# A nanobody against a GFA family protein

The target is a GFA family protein from Pleomorphomonadaceae, possibly a single domain of it. Its site combines a patch of strands, short helical segments and several loops, including an acidic C-terminal tail. The binder is a nanobody.

Target sequence: MTGHVLTGGCLCGSIRYEFDASEAVVDLCHCATCRKSTGGATVAWAQVKPSAFALTRGVPAKYQSSSKGWRHFCGRCGGQLFMSDPAGHSIGVTVGSLDDADAVTLSAHGWDGSRPRWLCLSDDLPRYPADPPYDEVD

Starting nanobody: QVQLVESGGGLVQPGGSLRLSCVDSRSSDSFYTLNWYRQAPGKERELVAALSDEGTTYYADSVKGRFTISRDNAKNTVYLQMRDLKPEDTAVYYCNLRIRFSRRRLPWGQGTQVTVSS

A model of the two together, with the target as the first chain:
């Protein structure tokens, strides 16, 4: 890799991963299900292709949060690590589980219509009431 | 591959109701948000309602309390139930899928016309 490989894992170290961040897209998600899943007020996600992501230690527990969505976490310490789908189209990695959270750049806010009113953020990034637009198909 | 077909539009009097349908003709295992947009003549397309696969909803302020988004997974169908329709709801309505964490967005369909007039 060109030096864009990022590493991360859970609090206790039982689960570790790495991914090529060269084409990663990073958004904040303010939706209620991200809050309930993590206990945090919001979650930043690094969005990558499955081919860019690899577990390097351990196997996370998983919770099927919808007919198509799986949230992966450490069964020992509870750390929330990534989301995936069964078709393998994409992986969302929690930025909070990165070893270096400053290695990414936030591009947008999603589900801003669900953001707690007391959570005030002062950036000038695009804010979308639901999902941000991803890539367009031409 | 993916084909979303909107239906259920029509001409209705103010205060009336319509239920729009959006049929997804293919199976998908992707986590996605189901969206209804609308576009009035001379205006930009606006998001009216969204439903995440995990059940989070969004409604534009102009339709809160009057519109309800839902899905029937057995029929691969998304609905927009519109009540207490007003002339300002007149627009072409489009459904769309946004696949979470994917770098792909689905093309727009033809839409379905809703006209609210007396």
């Amino acid at each position: 890799m060109t030096g864009h490989v990022l590493t991360g894992g859970c609090l206790c170290g039982s689960i570790r991963y790495e991914f090529d961040a060269s084409e990663a897209v990073v958004d904040l998600c303010h939706c209620a299900t991200c809050r309930k899943s993590t206990g945090g007020a919001t979650v930043a996600w690094a969005q990558v292709k499955p081919s860019a992501f690899a577990l390097t230690r351990g196997v996370p527990a998983k919770y099927q949060s919808s007919s198509k969505g799986w949230r992966h976490f450490c069964g020992r310490c509870g750390g929330q690590l990534f989301m995936s789908d069964p078709a393998g189209h994409s992986i969302g990695v929690t930025v909070g589980s990165l070893d270096d959270a400053d290695a990414v750049t936030l591009s947008a806010h999603g589900w801003d219509g669900s953001r707690p009113r007391w959570l005030c953020l002062s950036d000038d990034l695009p804010r979308y009431p639901a999902d941000p637009p991803y890539d367009e198909v031409d | 591959q993916v084909q979303l077909v909107e239906s259920g539009g029509g001409l209705v009097q103010p205060g009336g109701s319509l239920r729009l349908s959006c049929v997804d003709s293919r199976s998908s295992d992707s986590f996605y948000t189901l969206n209804w947009y609308r576009q009035a003549p001379g205006k930009e397309r606006e998001l009216v309602a969204a439903l995440s696969d995990e059940g989070t909803t969004y409604y534009a302020d102009s339709v809160k309390g009057r519109f309800t988004i839902s899905r029937d997974n057995a029929k691969n169908t998304v609905y927009l139930q519109m009540r207490d329709l007003k002339p300002e709801d007149t627009a072409v309505y489009y459904c769309n899928l946004r696949i979470r964490f994917s770098r792909r967005r689905l093309p727009w369909g033809q839409g379905t016309q809703v006209t609210v007039s007396s």

Every structure and binding outcome here is predicted by computation, and none is measured. Numbering runs sequentially along each chain and follows no antibody scheme.

At the start, the binder's CDR1 lies near target Lys68 and Met83, and CDR2 covers target Trp111. CDR3 sets Phe101 against the target's strands and continues along the tail.

## Across the strands and neighbouring loops

Introduced together, D53E, F101P, S102E and R103K are a predicted setback for binding. The pose shifts, and binder Pro101 lacks the phenyl ring's contacts with target Trp45 and Gln47. Binder Glu53 loses the hydrogen bond to target Ser66, and its neighbour Glu54 loses a salt bridge to target Arg71. A new bridge from Lys103 to target Asp27 apparently cannot compensate, and the starting design stays.

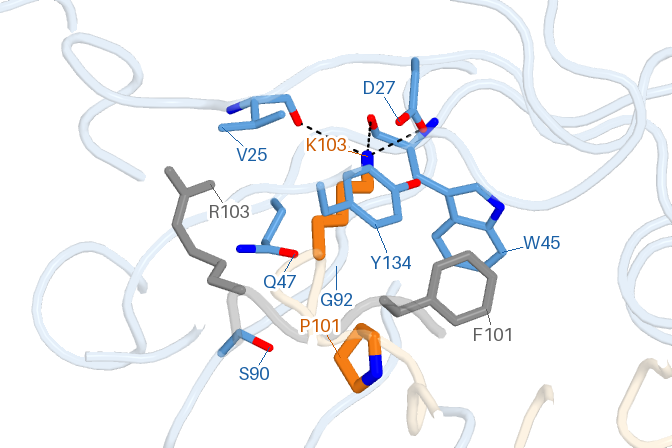
F101P and R103K near target Asp27, Trp45 and Gln47, with the old binder laid onto the new pose, old side chains gray, new ones orange and target residues blue. Dashes in these pictures mark polar contacts in a single prediction; the text goes by what most predictions agree on, which may be fewer bonds.

Predicted affinity for D29W with R98K is improved. Binder Asp29 lay against target Pro86 and Ala87, whereas Trp29 only grazes target Lys68. Lys98 keeps the arginine's contact with target Asp131 but loses Pro133, and binder Arg100 gains target Met83. These contacts do not readily explain the gain. Both substitutions are carried forward.

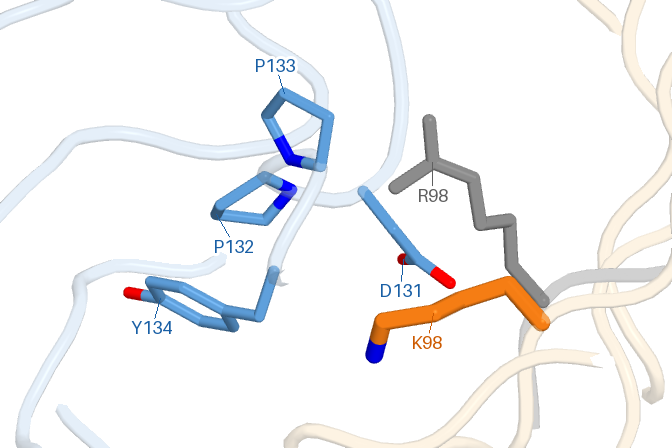
R98K beside target Asp131, Pro132, Pro133 and Tyr134.

## Around target Trp111 and along the tail

With S30L, T33L, T56A and Y58I, the model is likely a poorer binder than the best design so far. The leucines give up hydrogen bonds to target Asp85 and Asp131, Ala56 loses target Cys31, and Ile58 trades target Pro129 for Gly113. Removing hydroxyl partners from two carboxylates is a plausible cost. The mutant is dropped.

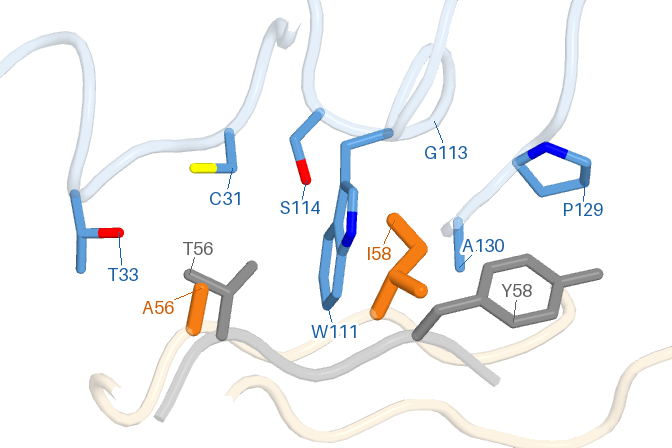
Y58I and T56A near target Cys31, Trp111, Gly113 and Pro129.

Placed in this binder, T56D and L106S are a computed step back for binding. Asp56 keeps the threonine's contacts and adds hydrogen bonds to the backbone of target Ala32 and Thr33 and to the latter's hydroxyl. Ser106 brushes target Glu136, where leucine had no steady partner. However, binder Glu54 and Arg100 lose hydrogen bonds to target Thr33 and Ser90, respectively, which may offset the gains. The pair is set aside.

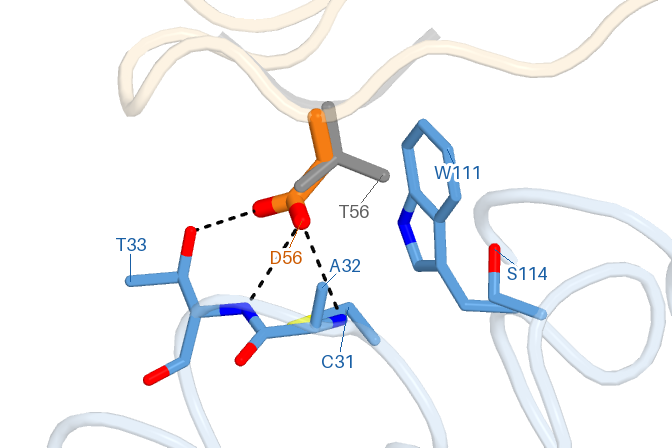
T56D beside target Cys31, Ala32, Thr33 and Trp111.

Expected affinity for A50I, R103L, R105Y and P107L is severely compromised. The mutant cannot be placed reliably, so its contacts are unknown. Previously, binder Arg103 rested on target Val25 and Tyr134, and Arg105 paired its backbone with target Glu136. Removing two positive charges near an acidic tail may hurt, but no substitution is isolated and none is kept.

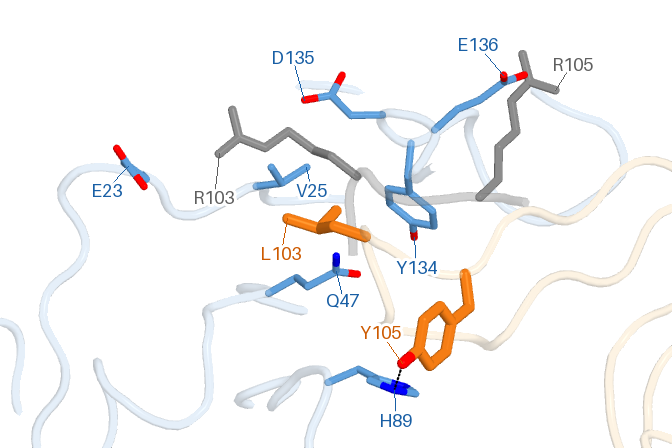
R103L and R105Y with target Val25, Tyr134, Asp135 and Glu136.

Together, D53F, T56F, F101A and R104Q are a large predicted setback, again without a trustworthy pose. They remove binder side chains that hydrogen-bonded to target Ser66, touched Cys31 and Trp111, covered the strand patch and formed a salt bridge with Asp138. Any of these losses could matter, and the mutant is discarded.

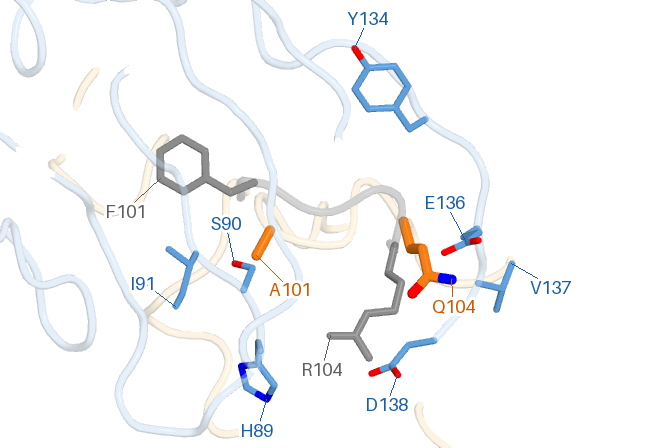
F101A and R104Q laid onto the earlier design's pose, near target Ile91, Tyr134 and Asp138.

## The surface around target Met83

With F31M, T33S, T56D and R105Q, the nanobody is predicted to bind better than the best design so far. Flexible Met31 keeps the ring's contacts with target Gly69, Met83, Ser84 and Asp85 and adds Lys68. Ser33 preserves the hydrogen bond to target Asp131. Asp56 again bonds to the backbone of target Ala32 and Thr33, as suits a carboxylate at the start of a helix. Gln105 replaces backbone pairing to target Glu136 with pairing to Asp135 and Val137, and also bonds to the backbone of target Tyr134. The credit cannot be divided, and all four are carried forward.

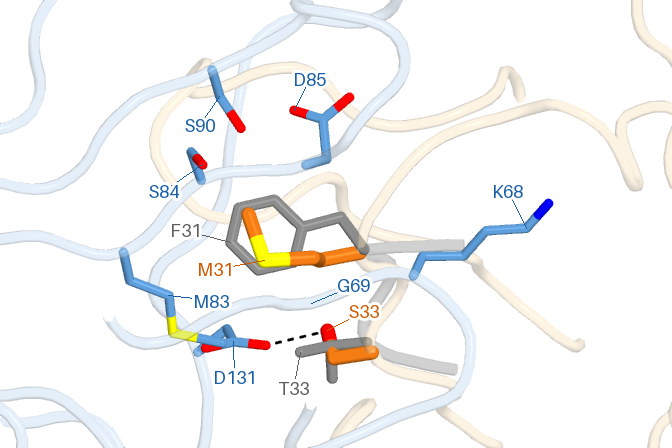
F31M and T33S with target Lys68, Gly69, Met83, Asp85 and Asp131.

Added to this design, S30Y and L106F are a major setback for modelled binding. Tyr30 lies against target Lys68 instead of hydrogen-bonding to Asp85, and Phe106 loses the leucine's faint contact with the tail. Binder Met31 also leaves target Gly69, Met83 and Ser84, suggesting that a bulky neighbour displaces it. Neither substitution is retained.

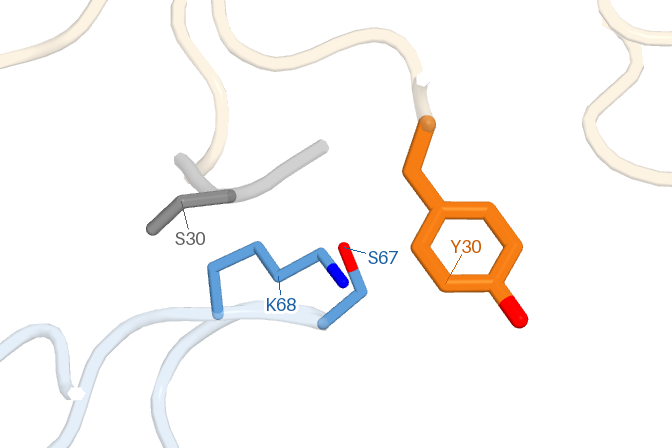
S30Y near target Ser67 and Lys68, with the old binder laid onto the new pose.

Computed affinity for E54G with P107H is heavily compromised. Binder Glu54 offered a salt bridge to target Arg71, a hydrogen bond to Ser65 and contact with Met83, none of which glycine supplies. His107 also gives up the proline's contact with target Val137. Losing the charge pair is a likely cause, though not an isolated one, and the mutant is rejected.

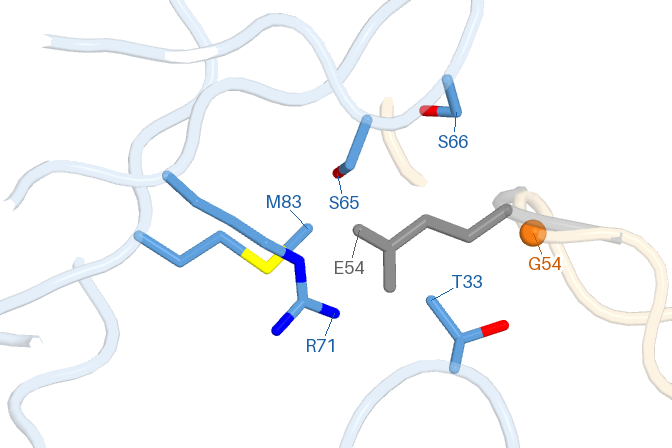
E54G beside target Thr33, Ser65, Arg71 and Met83.

L51Q, F101Y, R104Y and L106I give what is expected to be a far poorer binder than the best design so far. The pose shifts, and Tyr101 keeps target Gln47 and gains Tyr134 but abandons Trp45, Met83, Ile91 and Gly92. Its hydroxyl may be unwelcome on this largely nonpolar patch. Tyr104 loses target Val137, and binder Met31 is again partly dislodged. Nothing is carried forward.

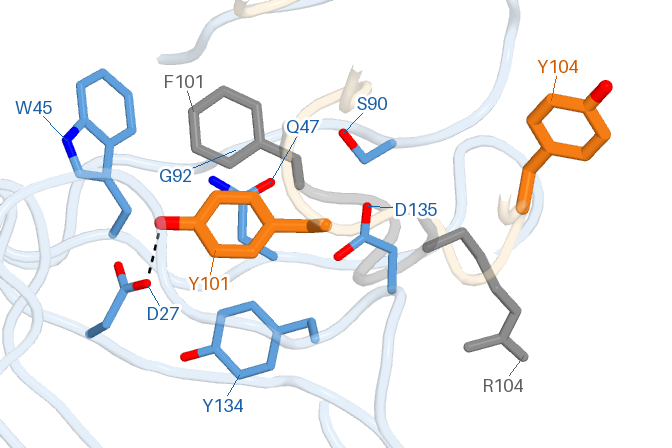
F101Y and R104Y with target Trp45, Gln47, Gly92 and Tyr134.

Introduced as a set, S28T, S33D, Y58N and F101W are a large setback for predicted binding. Asp33 puts a negative charge beside target Asp131, where serine made a hydrogen bond, so repulsion is plausible. Trp101 stays on the strand patch but loses target Ile91, Asn58 loses target Gly113, and binder Met31 sheds contacts. The set is dropped.

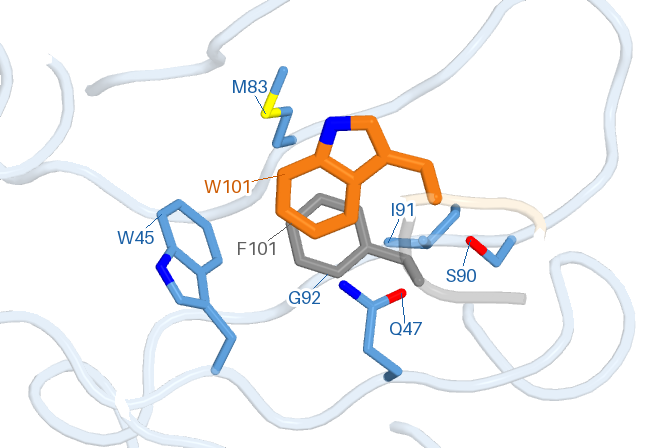
F101W among target Trp45, Gln47, Met83, Ile91 and Gly92.

Modelled affinity for M31F, E54D, R100L and Q105R is sharply reduced. The shorter Asp54 still bonds to target Ser65 and Arg71 but misses Met83, while Leu100 keeps the backbone bond to target Ser90. Restored Phe31 finds no steady contact, and Arg105 trades the bond to target Tyr134 for a salt bridge with Glu136. Lost packing around target Met83 may outweigh that bridge. The mutant is not kept.

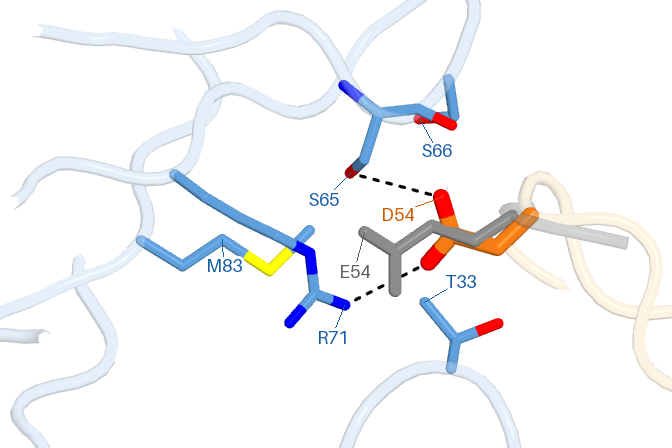
E54D beside target Ser65, Arg71 and Met83.

## The edges of the interface

With I99V, R100K, S102R and L106Y, the prediction is a much poorer binder than the best design so far. Lys100, like the arginine before it, sits near positively charged target Arg71, and Arg102 turns a glancing contact with target His89 into a hydrogen bond. Val99 and Tyr106 make little or no contact. The cost may be indirect, since binder Met31 loses target Gly69 and Ser84, and binder Ala50 loses target Trp111. All four are discarded.

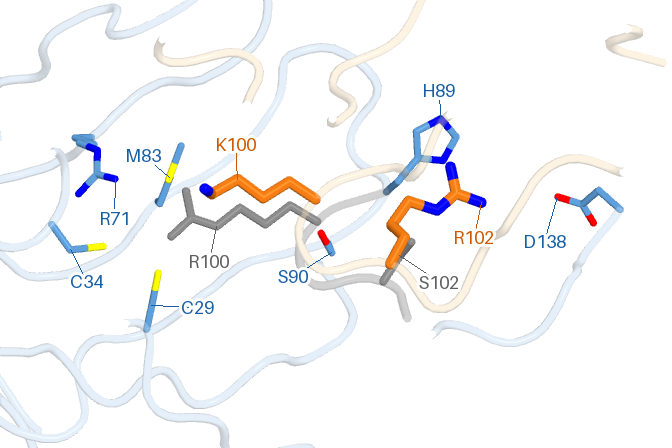
R100K and S102R near target Arg71, Met83, His89 and Ser90.

Introduced alone, L106S is a predicted improvement for binding and is kept. Serine, like leucine, only skims target Glu136 and Val137, but binder Arg104 gains hydrogen bonds to the backbone of target Asp135 and Glu136. A small polar residue may let CDR3 settle against the tail. The earlier unfavourable mutant also held both Ser106 and Asp56, so their value seems to depend on the rest of the binder.

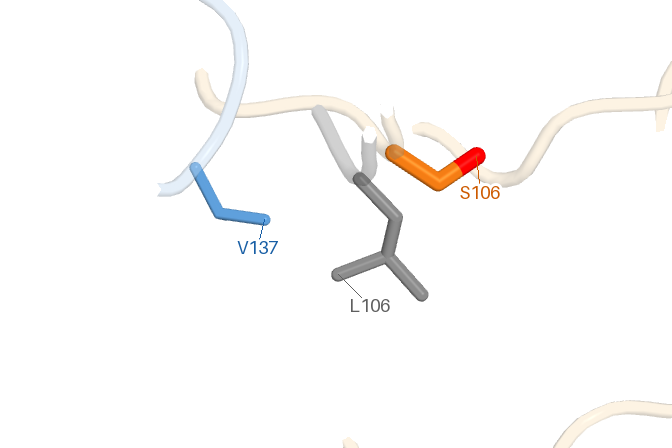
L106S beside target Val137.

Predicted affinity for S28A with Y58L is essentially unaltered. Ala28 loses only a fleeting contact with target Lys68. Leu58 meets target Trp111, Gly113 and Pro129 just as tyrosine does, suggesting that nonpolar bulk can suffice there. The best design so far stays unchanged.

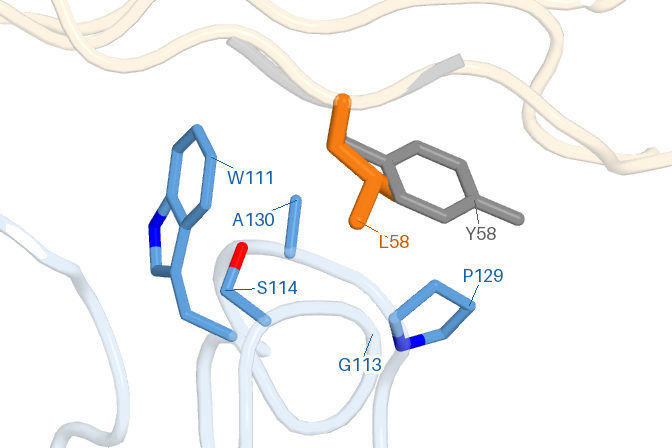
Y58L against target Trp111, Gly113 and Pro129.

## The interface as a whole

The best design overall carries D29W, F31M, T33S, T56D, R98K, R105Q and L106S. It is predicted to bind far better than the start, with a confidently modelled interface.

Final nanobody: QVQLVESGGGLVQPGGSLRLSCVDSRSSWSMYSLNWYRQAPGKERELVAALSDEGDTYYADSVKGRFTISRDNAKNTVYLQMRDLKPEDTAVYYCNLKIRFSRRQSPWGQGTQVTVSS

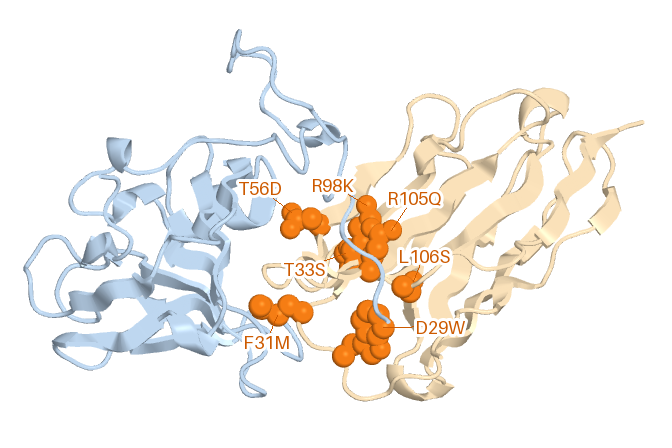
The final complex, with the target pale blue, the binder pale orange and side chains that differ from the start as orange spheres.

Most substitutions came in groups, so preferences at single positions remain inferences. The predictions favor a nonpolar centre, with binder Phe101 on the strand patch around target Trp45 and Ile91, and binder Met31 beside target Met83. Binder Ala50, Ser52 and a tyrosine or leucine at 58 cover target Trp111.

Around that centre they favor matched polar groups on the binder: small hydroxyl side chains at 30 and 33, Asp53 for target Ser66, Glu54 for target Ser65 and Arg71, and Asp56 for the helix at target Ala32. Binder Lys98, Arg103, Arg104 and Gln105 hold the acidic tail largely through its backbone, with serine preferred at 106 in this setting.

The predictions disfavor mutants that replace binder Phe101, shorten Glu54, place an acid opposite target Asp131, put bulky residues at binder position 30 or aromatic ones at 106, or strip positive charge from positions 103 and 104.